Interviewer: The target is an Hpt domain-containing protein from Pararhodobacter zhoushanensis: MHNSNSTQTTWESPRDIPLVSPQDAVEAAIEELRPRYQIALGEYHKRLEGAFYALLRGAGSAEDLRDVVYIAHRIAGTAGNFGLDDLGQRAREVDEALGPIADAPKQALRHLGLVARLIAALSSTVNKKAS

The starting binder is a nanobody, numbered sequentially along its chain: DVQLVESGGGLVQPGGSLRLSCAASGRLSSTYVRGWFRQAPGKAREFVVAILIGSGGPDAVSLEGRFTISRDNAKNTVYLQINSLRPEDTAVYYCASLQFLDTSDLYTTEEYIYWGQGTLVTVSS

The predicted pose of the binder on its target:
């Protein structure tokens, strides 16, 4: 392996090929990103709570609802990479229910229970107090 | 199971204020929303406000100007502060909690399994 790089998969053929497998390299990259992801989840948690209460009290705007959908869509697409499958599922439920009505905050009111459940999953993930 | 006990209702004049309490006990680990409902004479029970239960988030949320919901996590108690009371606020006020994590509608009484006995608020001159 050391000298034979193998395949010419590597059109840039560095002499020192890593000894880790590609899957191990991906796992290492994910672990390096996890702290930043946790910070992003904390920010999403605060934004989702603000939008949730604005919508619940009838003062929510389409912008608040679009932010909920944006955050849900982002978590649904990313959480699985970090082993956060339950969080990803809660986000997917919100994205699917609210995405089609992102400009209709009155219609979104009947789905606020899904948003509350996503916020609960985020709180548990960000605070790490469960367990 | 979860037990909820409301208190703090009474007779007040218009313009007055009341603070209702809902003390929770029992198996609380799966609850993440506490709601207040009210039922005026001859009417259906209607949603007033809710608060998220959990380790994060604000301890108080002001809704629609006259209503503030808050929580004291150490006592497993939520509060409903009602200011500038009006005769149309006369009702039995109920505290309620969700049992199932899949609920999507916080406004419908059928989504709430655990209920307190209610506390009567009467606003009369």
């Amino acid at each position: 392996m050391h000298n034979s790089n193998s395949t010419q998969t590597t059109w840039e053929s560095p002499r020192d090929i890593p000894l880790v497998s590609p899957q191990d390299a991906v796992e290492a990259a994910i672990e390096e990103l996890r702290p930043r992801y946790q910070i992003a989840l904390g920010e999403y948690h605060k934004r989702l709570e603000g939008a949730f209460y604005a919508l619940l009290r009838g003062a929510g705007s389409a912008e608040d609802l679009r932010d909920v959908v944006y955050i849900a869509h982002r978590i649904a697409g990313t959480a699985g990479n970090f082993g956060l499958d339950d969080l990803g599922q809660r986000a997917r439920e919100v994205d699917e229910a609210l995405g089609p009505i992102a400009d209709a905050p009155k219609q979104a009111l009947r789905h606020l229970g899904l948003v509350a459940r996503l916020i609960a999953a985020l709180s548990s993930t960000v605070n790490k107090k469960a367990s | 199971d979860v037990q909820l006990v409301e208190s703090g209702g009474g007779l007040v004049q218009p313009g007055g204020s009341l603070r209702l309490s809902c003390a929770a006990s029992g198996r609380l680990s799966s609850t993440y929303v506490r709601g207040w409902f009210r039922q005026a004479p001859g009417k259906a029970r209607e949603f007033v406000v809710a608060i998220l239960i959990g380790s994060g988030g604000p301890d108080a949320v002001s809704l629609e100007g006259r209503f503030t919901i808050s929580r004291d996590n150490a006592k497993n108690t939520v509060y409903l502060q009602i200011n500038s009371l009006r005769p149309e606020d006369t009702a039995v006020y109920y505290c309620a909690s969700l049992q199932f994590l899949d609920t999507s509608d916080l406004y419908t009484t059928e989504e709430y399994i655990y209920w307190g006995q209610g506390t009567l608020v009467t606003v009369s001159s």

Where does it sit?

Designer: On a helical surface, with CDR2 against target F52, Y53 and I119, and CDR3 along target L109 to R117. Every structure and outcome here is computed, not measured.

Interviewer: In CDR3, L101 lies against target R117, S104 against H111 and L114, and D105 grazes R110. Are L101D, S104D and D105N bad news for binding?

Designer: No, predicted good news, and this becomes the parent sequence. N105 gains a backbone hydrogen bond and packing with target R110, while D101 and D104 keep their backbone bonds. Extra negative charge may suit this arginine-rich stretch.

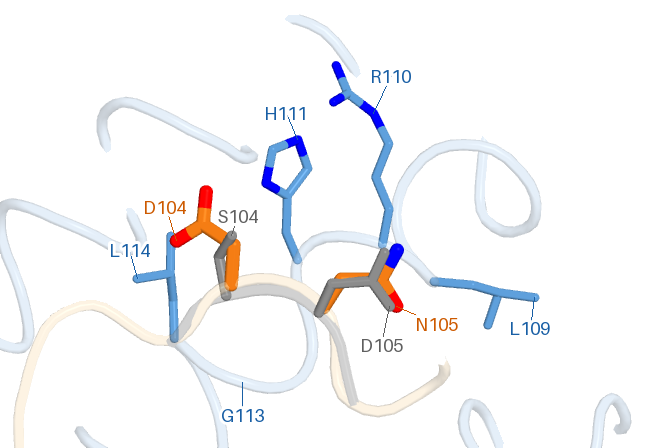
S104D and D105N near target R110, H111 and L114, with old side chains gray, new ones orange and target residues blue. Only one of the repeated predictions is pictured each time, with dashes for its possible hydrogen bonds; only those that persist from model to model count as bonds in the text.

Interviewer: S55 in CDR2 hydrogen-bonds to target S123 and N127; T103 in CDR3 brushes G113, L114 and R117. With S55W and T103R, is binding stronger or weaker?

Designer: Weaker, as modelled. W55 rests on target V126 and N127 without serine's bonds, and R103 may be unwelcome near the target's arginines.

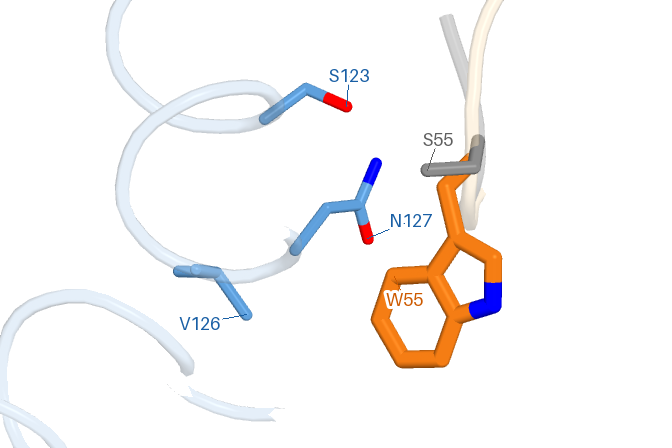
S55W beside target S123, V126 and N127.

Interviewer: In CDR3, D102 grazes target R117, while Y107 covers L56, L109 and L112 and bonds to L56's backbone. Does the D102G, Y107W variant bind more strongly than the parent sequence?

Designer: No, it is predicted weaker. W107 covers the same leucines without the hydrogen bond, and G102 loses contact. Either loss could matter.

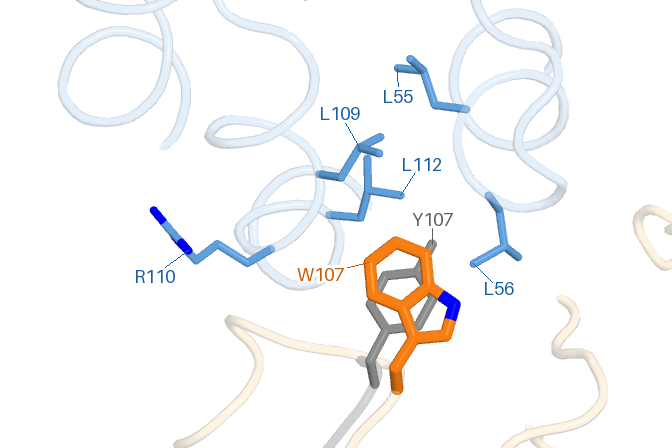
Y107W among target L56, L109 and L112.

Interviewer: P58 in CDR2 skims target E49 and Y53. Rate P58L, with T103S and Y107K at those CDR3 contacts, as positive, negative or null for affinity.

Designer: Strongly negative, by prediction, with no reliable binding pose. A charged lysine plausibly suits the target's leucine patch poorly.

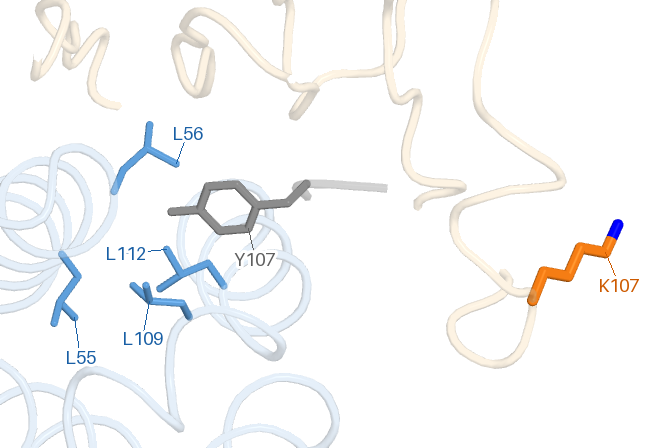
Y107K near target L56, L109 and L112, with the variant laid onto the parent's pose.

Interviewer: Y32 in CDR1 rests on target A116, R117 and A120; I51 in CDR2 grazes Y53. Would Y32D and I51L make a stronger or weaker binder?

Designer: Much weaker, computationally, and its placement is uncertain. Aspartate may be a poor substitute for a ring over those alanines, though I51L could contribute.

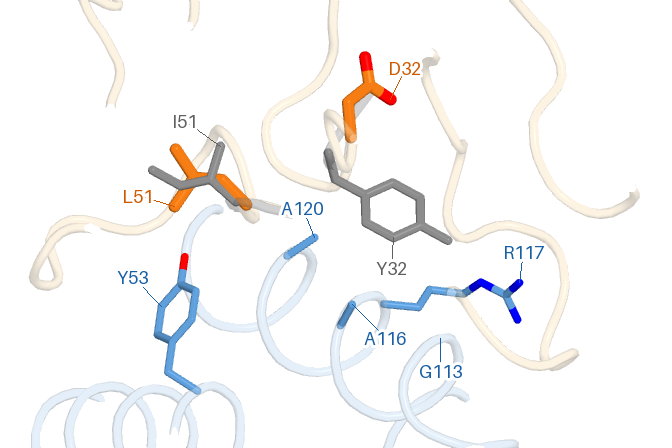
Y32D and I51L near target Y53, A116, R117 and A120, with the variant laid onto the parent's pose.

Interviewer: G54 in CDR2 skims target S123, P58 skims E49 and Y53, and F100 in CDR3 has no steady contact. Do G54Y, P58K and F100I make the binder stick better?

Designer: Yes, predicted binding improves, and these replacements carry forward. Y54 hydrogen-bonds to target H45 and E49 and lies against I119 and S123, apparently filling space glycine leaves empty. K58 makes a backbone bond with E49. I100 packs against A116 and R117, while binder Y32 leaves A116. The credit can't be divided.

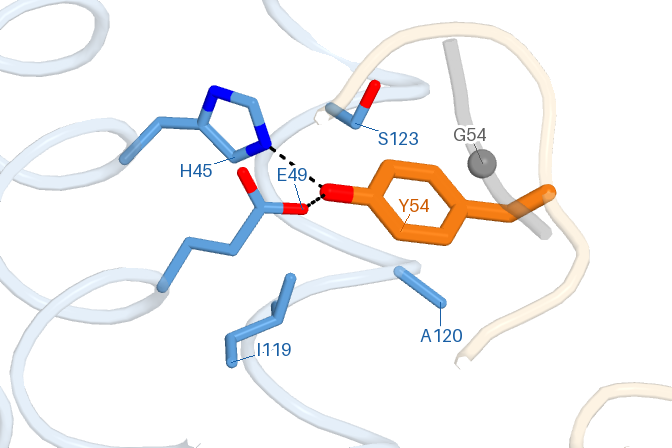
G54Y among target H45, E49, I119 and S123.

Interviewer: Besides Y54's new contacts and Y107's leucine patch, there is G56 in CDR2, grazing target S123 and N127. Are Y54N, G56A and Y107V bad news?

Designer: Yes, in the prediction. N54 only brushes target S123, A56 adds little, and V107 retains just L109. The shorter side chains probably can't span what the tyrosines do.

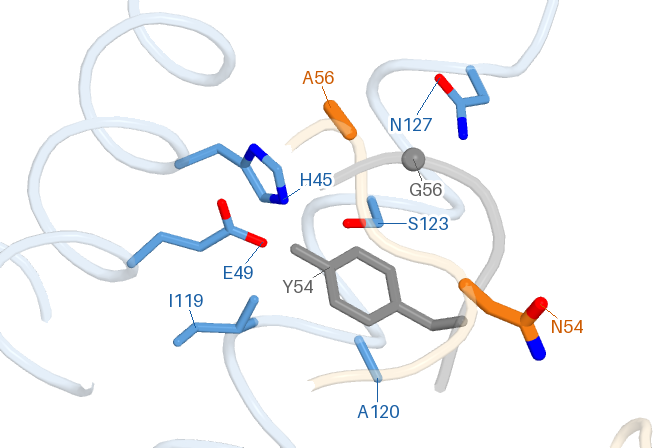
Y54N and G56A near target H45, E49 and S123.

Interviewer: Take G56A again, with D101M and T103N in CDR3, where D101 grazes target R117 and T103 makes a backbone bond with it. Stronger or weaker?

Designer: Predicted weaker. A56 and M101 gain backbone bonds with target H45 and R117 respectively, but N103 loses its bond, and Y54 loses those to H45 and E49. A side chain at binder position 56 may disturb the loop.

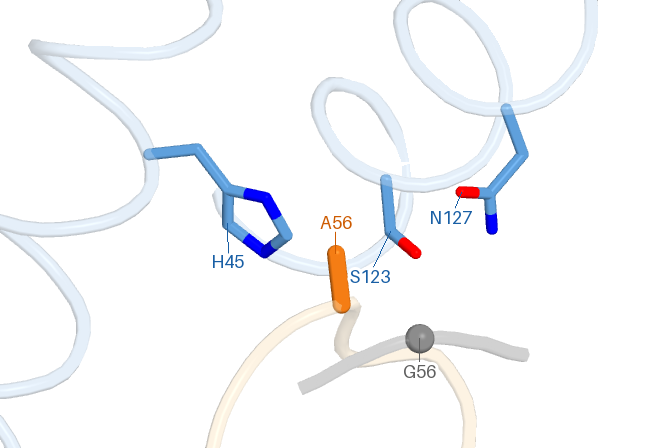
G56A near target H45, S123 and N127.

Interviewer: Neither T31 in CDR1 nor T108 in CDR3 steadily touches the target. Is the T31N, T108E variant stronger than the parent sequence?

Designer: Yes, it is modelled as stronger and becomes the parent sequence. N31 just reaches target A120, and E108 makes no lasting contact. I100 gains packing on A120 and T103 on G113, but some bonds go, including D104's salt bridge to R117. The contacts don't clearly explain the gain.

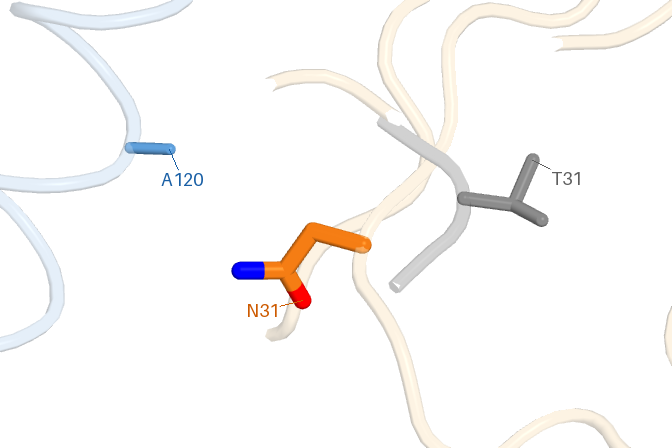
T31N near target A120, with the old binder laid onto the new pose.

Interviewer: S55 bonds to target N127, and T103 now bonds with G113 and R117. Are S55G and T103A positive, negative or null?

Designer: Negative for predicted affinity. Those bonds vanish, as does K58's with target E49. Each replacement removes a hydroxyl, which may be what these positions need.

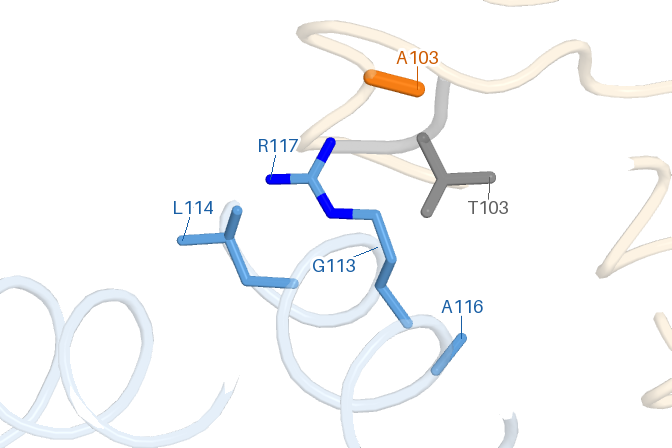
T103A near target G113, L114 and R117.

Interviewer: G56 only skims target S123, and T103 nestles against G113. Would G56L and T103L give a stronger or weaker binder?

Designer: Far weaker, in the model. The leucine at 56 contacts target H45, S123, V126 and N127, yet Y54 loses its bonds to H45 and E49. L103 trades threonine's bonds for packing on H111. The new contacts seem to displace more useful ones.

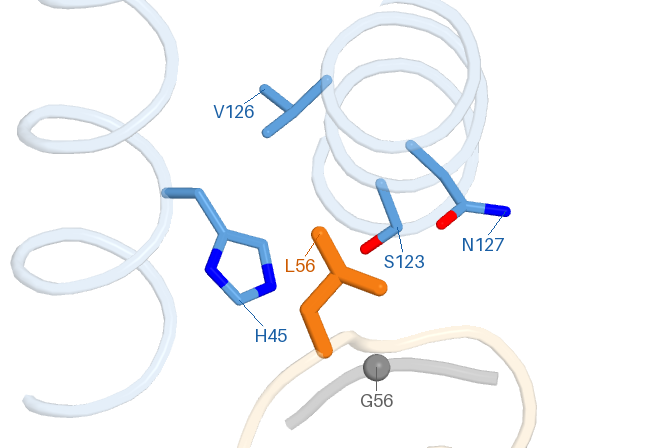
G56L among target H45, S123, V126 and N127.

Interviewer: L52 in CDR2 sits against target F52, A116 and I119, G56 is near S123, and N105 rests on R110. Do L52F, G56N and N105E improve binding?

Designer: No, predicted binding is much worse, with no dependable pose. Phenylalanine may be too bulky for leucine's hydrophobic niche, though the other replacements could share the blame.

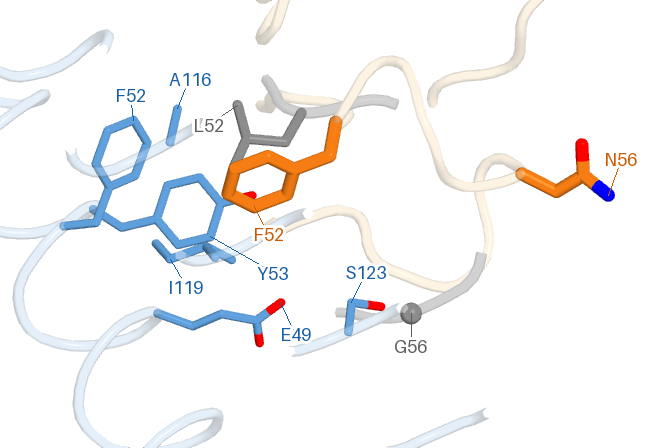
L52F and G56N near target F52, A116, I119 and S123.

Interviewer: Y54 bonds to target H45 and E49; D104 bonds to H111 and G113. Are Y54H and D104S bad news?

Designer: Yes, very bad news for predicted binding. H54 still lies against target I119 and S123 but loses the hydrogen bonds, probably for lack of reach. S104 keeps backbone bonding but loses the bond to H111.

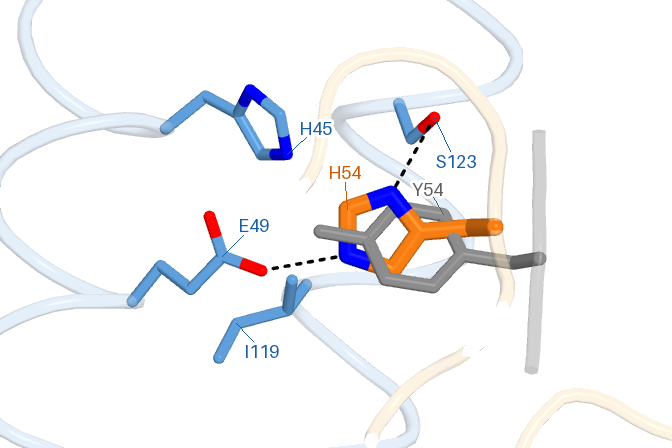
Y54H near target H45, E49, I119 and S123.

Interviewer: K58 bonds with target E49, I100 covers A116, R117 and A120, and N105 touches R110. Stronger or weaker with K58N, I100M and N105D?

Designer: Much weaker, as computed. N58 loses contact and M100 only brushes target R117, although D105 keeps R110 and adds a backbone bond. Lysine's charge near E49 and isoleucine's branched shape may both matter.

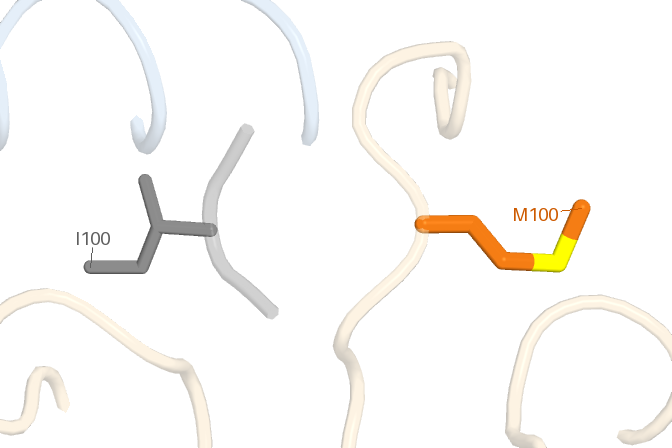
I100M, with the old binder laid onto the new pose and no target residue close enough to draw.

Interviewer: In CDR2, L52 occupies its niche, Y54 bonds to target H45 and E49, and G57 grazes that pair. Is the L52F, Y54F, G57R variant stronger?

Designer: No, it is predicted far weaker and has no trustworthy pose. F54 lacks tyrosine's hydroxyl, and the other replacements may crowd the loop.

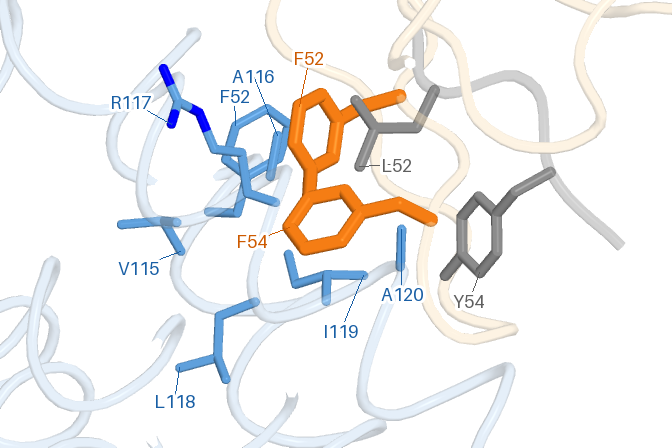
Y54F and L52F near target F52, A116 and I119, with the variant laid onto the parent's pose.

Interviewer: L52 touches target F52, D104 bonds to H111, and Y107 covers L56 and L109. Rate L52Y, D104N and Y107E.

Designer: Strongly negative in the prediction, again without a settled pose. Likely suspects are the ring at binder position 52 and a charge facing the target's leucines.

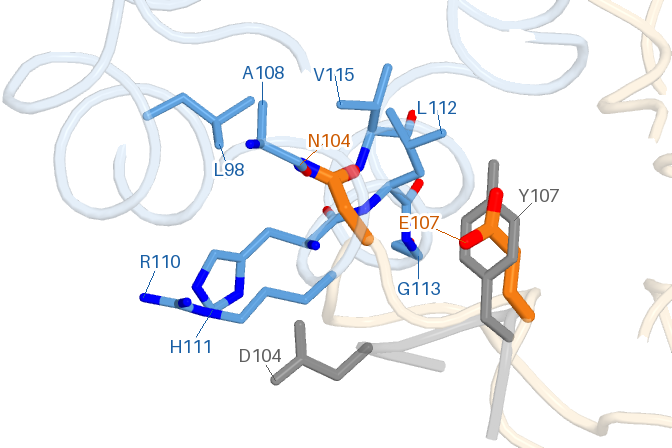
Y107E and D104N near target R110, H111 and L112, with the variant laid onto the parent's pose.

Interviewer: Which design comes out best overall?

Designer: The one carrying T31N, G54Y, P58K, F100I, L101D, S104D, D105N and T108E. Its modelled interface is confident, and its predicted binding is far better than the starting design's: DVQLVESGGGLVQPGGSLRLSCAASGRLSSNYVRGWFRQAPGKAREFVVAILIYSGGKDAVSLEGRFTISRDNAKNTVYLQINSLRPEDTAVYYCASLQIDDTDNLYETEEYIYWGQGTLVTVSS

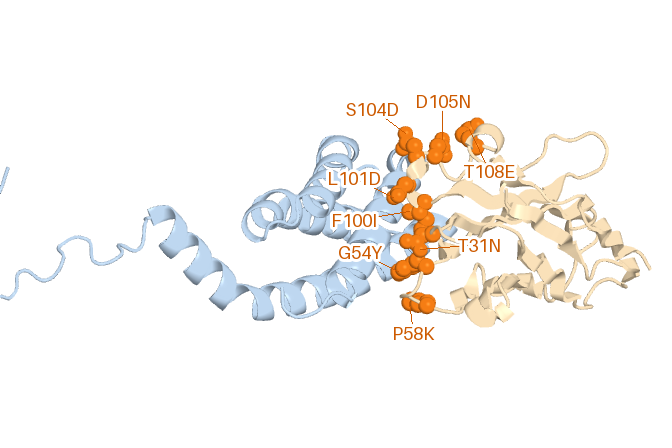
The final complex, target pale blue and binder pale orange, with side chains that differ from the start as orange spheres.

Interviewer: What does this target want from a binder?

Designer: The predictions favor hydrophobic packing edged with hydrogen bonds. In CDR2, that means leucine at 52 against target F52, A116 and I119, tyrosine at 54 reaching H45 and E49, serine at 55 for N127, and lysine at 58 near E49.

In CDR3, they favor isoleucine at 100 over target A116, R117 and A120, threonine at 103 by G113, aspartate at 104 for H111, and asparagine at 105 on R110. Binder L106 and Y107 cover the leucine patch around target L56, helped by framework F47.

They disfavor rings at binder position 52, anything larger than glycine at 56, and giving up tyrosine at 32, 54 or 107 or threonine at 103. Because every variant combines replacements, each preference remains an inference.